The target is the peptidoglycan-binding protein CsiV from a Gammaproteobacteria bacterium.

Target sequence: MSRYLAILLALLATSLAAEEAPAPPQFDIELIVFRHLTPDDSELQVERNEEDEEQRIRRRRFPPLAPEELRLGNISQKLLRSRDWSPILHYGWRQPVEGREDAPAVSVAGNRRGGYAAGTVRVSLERFLRLELDLQMDPGTGISYTLQQARRLRSGQIHYFDHPQFGVIALISRAPSDG

Starting minibinder: DEDDYDEYDDDEDDDDEDDDDEDDENLTAFERAMVRQMRRSGYIRSRAQLEKTIRLARLLRREERKLKNQ

Backbone model:
Amino acid sequence: MSRYLAILLALLATSLAAEEAPAPPQFDIELIVFRHLTPDDSELQVERNEEDEEQRIRRRRFPPLAPEELRLGNISQKLLRSRDWSPILHYGWRQPVEGREDAPAVSVAGNRRGGYAAGTVRVSLERFLRLELDLQMDPGTGISYTLQQARRLRSGQIHYFDHPQFGVIALISRAPSDG
Amino acid sequence: DEDDYDEYDDDEDDDDEDDDDEDDENLTAFERAMVRQMRRSGYIRSRAQLEKTIRLARLLRREERKLKNQ
Repeated sequence: MSRYLAILLALLATSLAAEEAPAPPQFDIELIVFRHLTPDDSELQVERNEEDEEQRIRRRRFPPLAPEELRLGNISQKLLRSRDWSPILHYGWRQPVEGREDAPAVSVAGNRRGGYAAGTVRVSLERFLRLELDLQMDPGTGISYTLQQARRLRSGQIHYFDHPQFGVIALISRAPSDG
Repeated sequence: DEDDYDEYDDDEDDDDEDDDDEDDENLTAFERAMVRQMRRSGYIRSRAQLEKTIRLARLLRREERKLKNQ
């Protein structure tokens, strides 16, 4: 047998080993968007929204978490009963979380009691989880307020993103069924 | 006074979160970070807004502890 066969077999083995990259980890991403019912005592709290510059981020959709898979239900219920806050959106999904270059934008939207919230969420993982929010909220007045923030997060911890007119509560957790 | 909704439902966290609403020296590092984020937004915030943020932070902290104990 010629050495070409041995070289070919070595090339095939190398190529096969390079193809065995580990799959990205699966996470549950869960958000509550709520509006403030009692704005502070400042007379003017309206921010003029501006059109975002063009976004070139790819968008994807993932199946939503089932109601029994949501973890923030107690928080949503307490906000609903409060005099201070009104939940607009409580939504979660499961996705593989990739590096920042490959992270897709996930669209979210919801409305409740005249409030409307919508936008995109990007989650990436390099050394740390990173959450990027690009959200807007209209409390039913026709005026939209924008929150654009990015932050490193820890898995399993609740994080809060503040705005004078609304807030976002986020939880990113490892998916429980990694079967 | 409060709205009494917490008393109505007898939820797991009906232990009066607002008993420390004016004393931020009892805040955890998590709650202090939330207050700091609010202050860094650049918007003028009243004392009532600060107290509201502390109550929210305590709610979130308690719910986080419950999730970790599951």

Every structure and binding outcome here is a prediction, with no experimental measurement behind it.

The first mutant makes two changes in the binder's loops, D3Q and S46K. D3 has no lasting contact with the target, and S46 only grazes the target's D40. If both were made, binding would probably be compromised, so the starting design remains the current lead. Neither new side chain finds a partner, and the binder shifts, costing its R45 a salt bridge to the target's D162. The changed residues' own contacts offer little explanation.

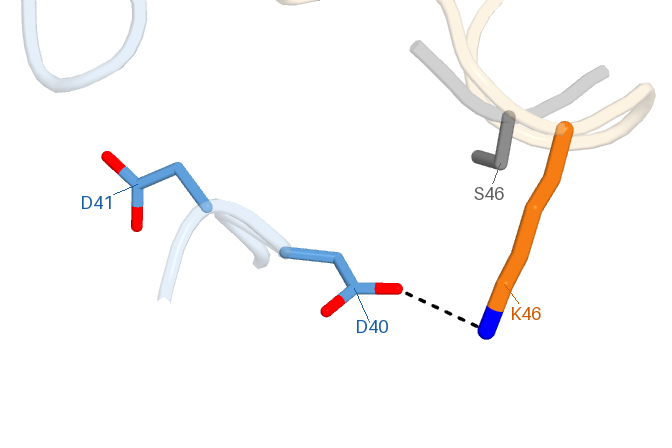
S46K near the target's D40 and D41, with the old side chain gray, the new one orange and target residues blue. Each close-up shows one of several predicted models, with close polar atoms joined by dashes; only those that persist from model to model count as bonds in the text.

Next, D11Q in helix 1 is paired with E64I in helix 3. D11 has no stable partner, while E64 lies against the target's Q157 and I158 and hydrogen-bonds to the I158 backbone. Within the binder, these changes decrease predicted affinity. I64 still touches I158, but a hydrocarbon side chain cannot make the hydrogen bond, which may be the cost.

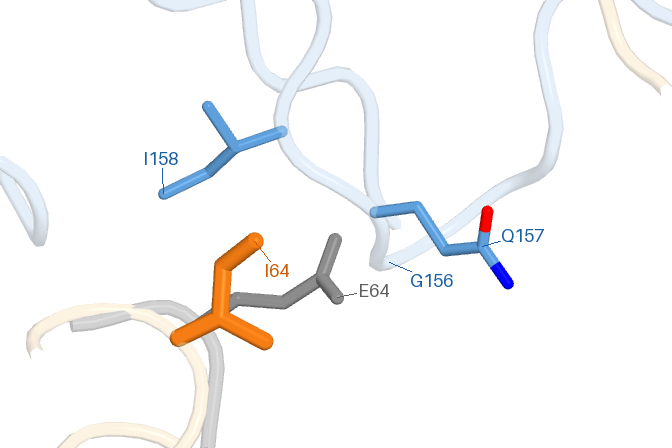
E64I beside the target's G156, Q157 and I158.

D9Q changes a helix 1 residue outside the interface, and L60D changes a helix 3 leucine nestled among the target's I75, I158 and I169. Where both are made, computed affinity falls steeply. The mutant cannot be placed reliably on the target. I suspect the aspartate, since burying a charge among isoleucines means shedding water with nothing polar to replace it.

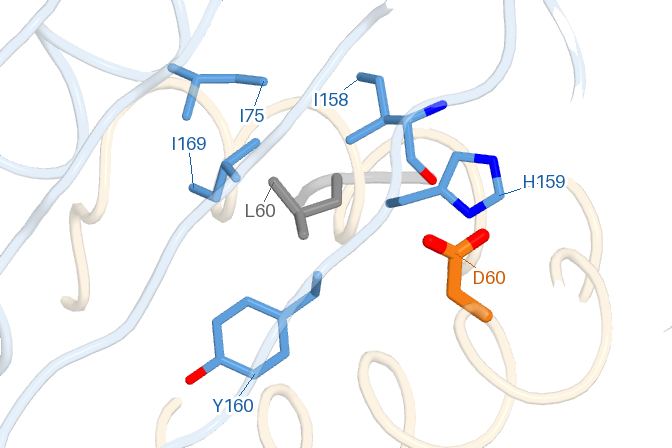
L60D laid onto the earlier design's pose, with the target's I75, I158, H159, Y160 and I169.

M34I, in helix 2, comes with E64Q. M34 rests on the target's Y160, and E64 holds the backbone of the target's I158. The modelled complex is tighter than with the current lead, and both changes are carried forward. I34 keeps the Y160 contact, while Q64 hydrogen-bonds to the backbone of G156 as well as I158. An amide can both donate and accept, which plausibly suits exposed backbone, though either change could be responsible.

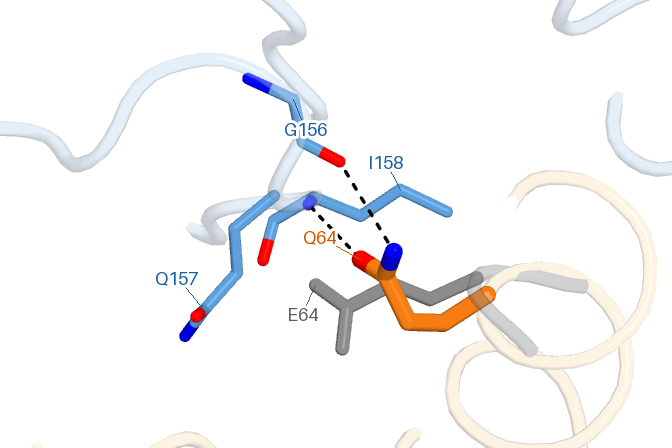
E64Q with the target's G156, Q157 and I158.

I34V shortens the side chain on the target's Y160, and L60D accompanies it, replacing the leucine that meets the target's I75, I158 and I169. What the pair produces is far weaker predicted binding. Again no trustworthy pose emerges. L60D is common to both collapses and is the likelier cause, so we learn little about valine.

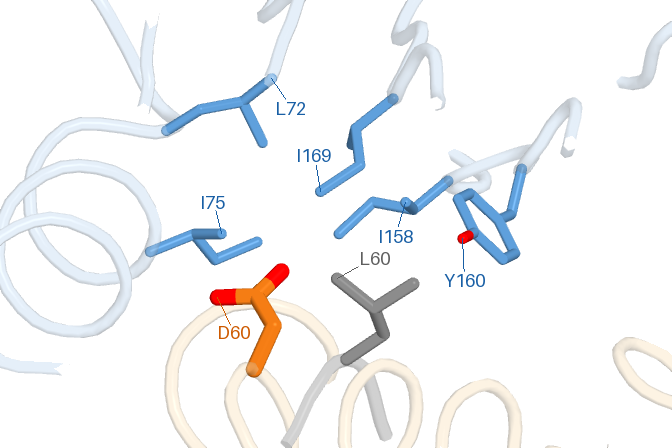
L60D among the target's L72, I75, I158, Y160 and I169.

The next mutant combines E7D and R45E. E7, in helix 1, makes no steady contact, whereas R45 reaches from a loop to form salt bridges with the target's D40 and D162 and touch P164. The changes are expected to weaken binding. Neither new residue engages, and the binder's S46 loses its hydrogen bonding to D40 as the pose moves. An acid is probably unwelcome near those aspartates.

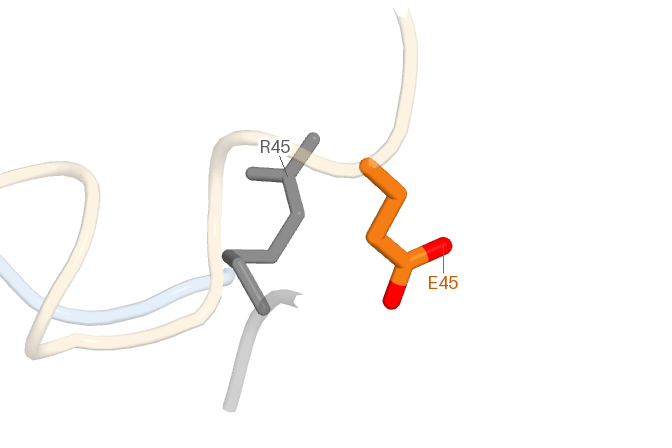
R45E, with the old binder laid onto the new pose and no target residue near enough to draw.

Y8S and D9N both alter helix 1 residues with no consistent hold on the target. If they were made, binding would probably be about the same, and the current lead stands. S8 and N9 also stay unengaged, which likely explains the indifference. The binder's E63 loses a salt bridge to the target's K78 at no evident cost.

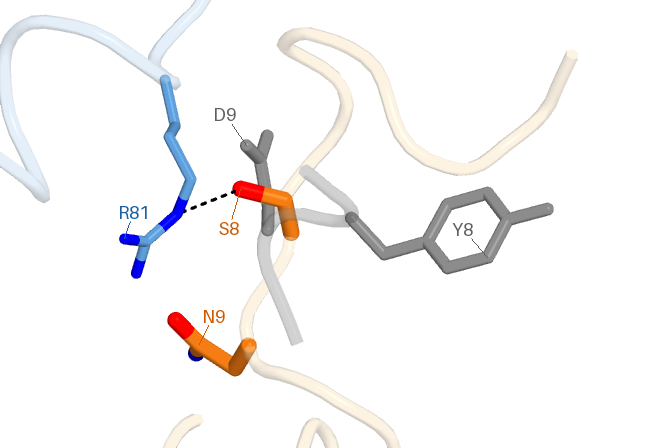
Y8S and D9N with the target's R81, the old binder laid onto the new pose.

E12M changes a loop residue that brushes the target's R154, and I34L changes the isoleucine against the target's Y160. Together they sharply decrease the binder's predicted affinity. M12 has no steady partner. L34 still meets Y160, but the binder shifts, so its Q37 no longer leans on the target's R151 and its R45 leaves D162 and P164. Leucine's different branching may seat helix 2 less well, although E12M cannot be excluded.

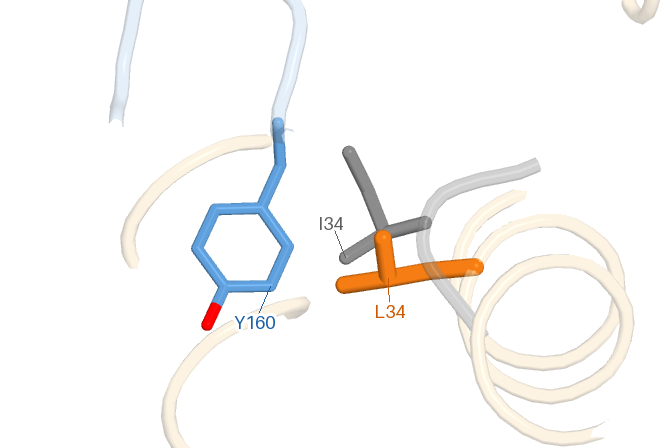
I34L against the target's Y160.

K52E is made alone, in helix 3, where the lysine hydrogen-bonds to the backbone of the target's T38 and lies against D84. With this change, computed affinity climbs, and the mutant becomes the current lead. E52 hydrogen-bonds to the target's H36, T38 and W85. The binder resettles, its S41 gaining a hydrogen bond to the target's D162 as R45 gives up that salt bridge. The new bonds may help, or lysine may simply fit this spot poorly.

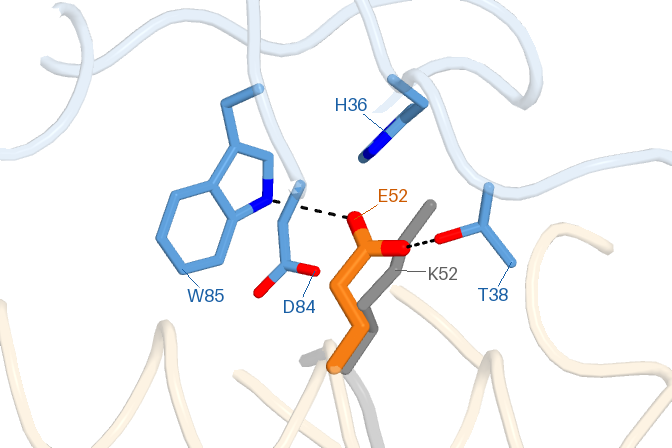
K52E with the target's H36, T38, D84 and W85.

M38A trims a helix 2 methionine lying across the target's Y160 and D162, while S46T changes a loop serine now without a stable contact. This complex is predicted to hold together more tightly than the current lead's, so both changes are kept. A38 touches only D162, T46 stays free, and the binder's Q37 settles against the target's R151 again. A smaller side chain may let helix 2 sit better, but no mutant separates the two changes.

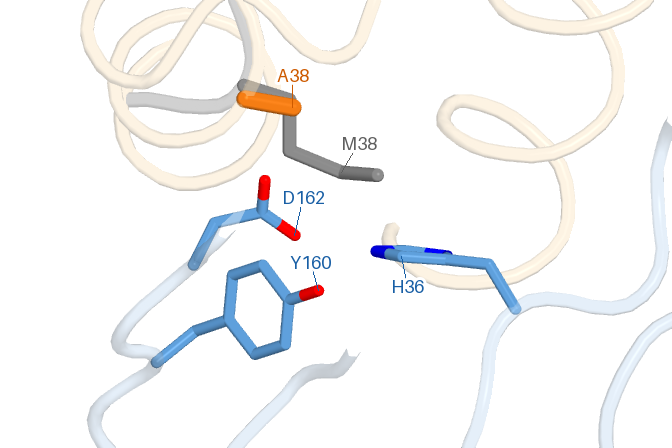
M38A near the target's H36, Y160 and D162.

Y5R alters an unengaged loop residue, and L67I alters a helix 3 leucine touching the target's R71, I158 and L171. What they produce in the model is essentially unaltered binding, and neither is adopted. R5 finds no partner and I67 retains only I158, suggesting that the contacts with R71 and L171 contribute little.

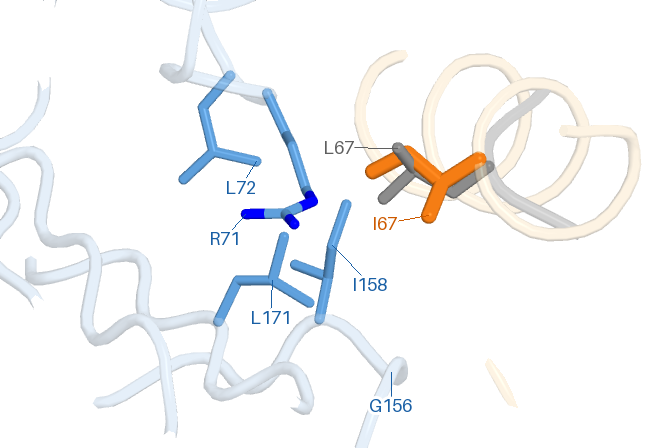
L67I with the target's R71, L72, G156, I158 and L171.

Y5F, at the same free position, comes with E52L, which replaces the glutamate bonded to the target's H36, T38 and W85. The pair is expected to leave binding much as it is, and the current lead stays. L52 lies against the target's D84 and W85 without any of those hydrogen bonds. The earlier gain here may therefore owe more to removing lysine than to installing glutamate.

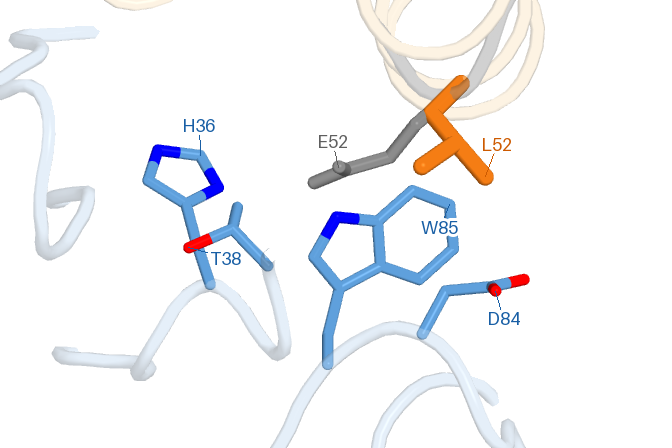
E52L beside the target's H36, T38, D84 and W85.

Y5E changes that free tyrosine again, alongside L59I in helix 3, where leucine rests against the target's K78. If both were made, binding would probably be little affected, so neither is retained. E5 stays unengaged, I59 touches the target's W85 as well as K78, and the binder's E52 loses its bond to the target's H36. Either aliphatic shape seems adequate at 59.

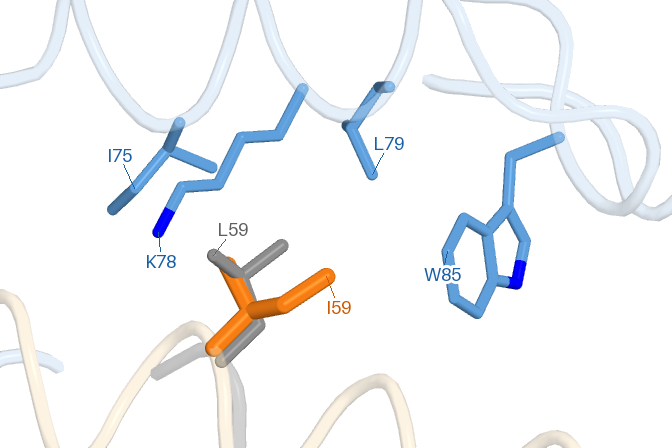
L59I among the target's I75, K78, L79 and W85.

S41R is a single change in helix 2, where serine hydrogen-bonds to the target's D162 and sits against H163. It greatly decreases the binder's computed affinity. R41 reaches the target's Q149 instead, making a hydrogen bond but bringing its charge close to R151, and the binder's Q37 loses its packing against R151 and Y160. Bulk, repulsion and the lost D162 bond could all contribute.

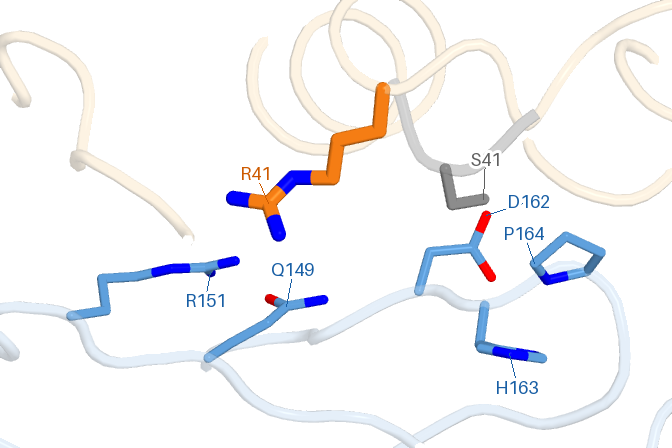
S41R with the target's Q149, R151, D162, H163 and P164.

E52D shortens the acid bonded to the target's H36, T38 and W85, and L59I again replaces the leucine on the target's K78. Where both are made, predicted affinity is roughly preserved, and the current lead is unchanged. D52 hydrogen-bonds only to T38 and sits near the like-charged D84 of the target, while I59 again adds W85. This too suggests that the full hydrogen-bond network at 52 is dispensable.

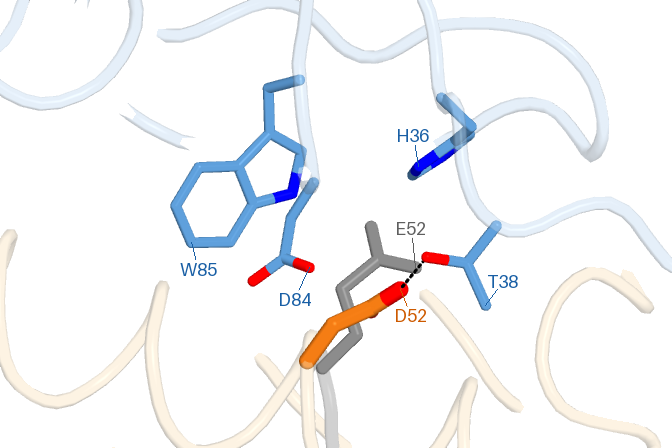
E52D near the target's H36, T38, D84 and W85.

The best design carries M34I, M38A, S46T, K52E and E64Q. Its interface is modelled with confidence, and it is predicted to bind far better than the starting design.

Final sequence: DEDDYDEYDDDEDDDDEDDDDEDDENLTAFERAIVRQARRSGYIRTRAQLEETIRLARLLRREQRKLKNQ

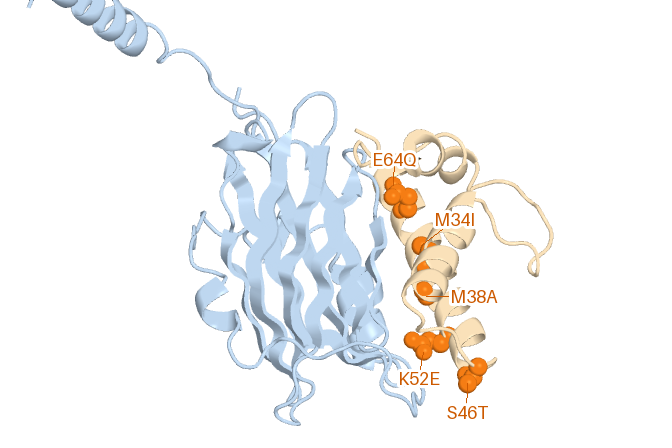
The whole final complex, with the target pale blue, the binder pale orange and side chains that differ from the start as orange spheres.

The predictions favor a binder that lays hydrophobic helix 3 side chains into the target, with L56 against F34, W85 and Y160, and L60 among I75, I158, Y160 and I169. Polar residues flank them: Q64 offers an amide to the target's backbone at G156 and I158, and R55 pairs with the target's D84, though R55, like L56, is never varied. Position 52 appears to accept glutamate, aspartate or leucine, and 59 and 67 take leucine or isoleucine.

On helix 2, the predictions favor isoleucine at 34 against the target's Y160 and small residues beside its D162, alanine at 38 and serine at 41, with the binder's Q37 reaching the target's R151. The preferences at 34, 38, 60 and 64 rest on paired changes, and the binder's acidic N-terminal stretch makes no steady contact. The models argue against aspartate at 60, arginine at 41 and lysine at 52, and more tentatively against leucine at 34, glutamate at 45, lysine at 46 and isoleucine at 64.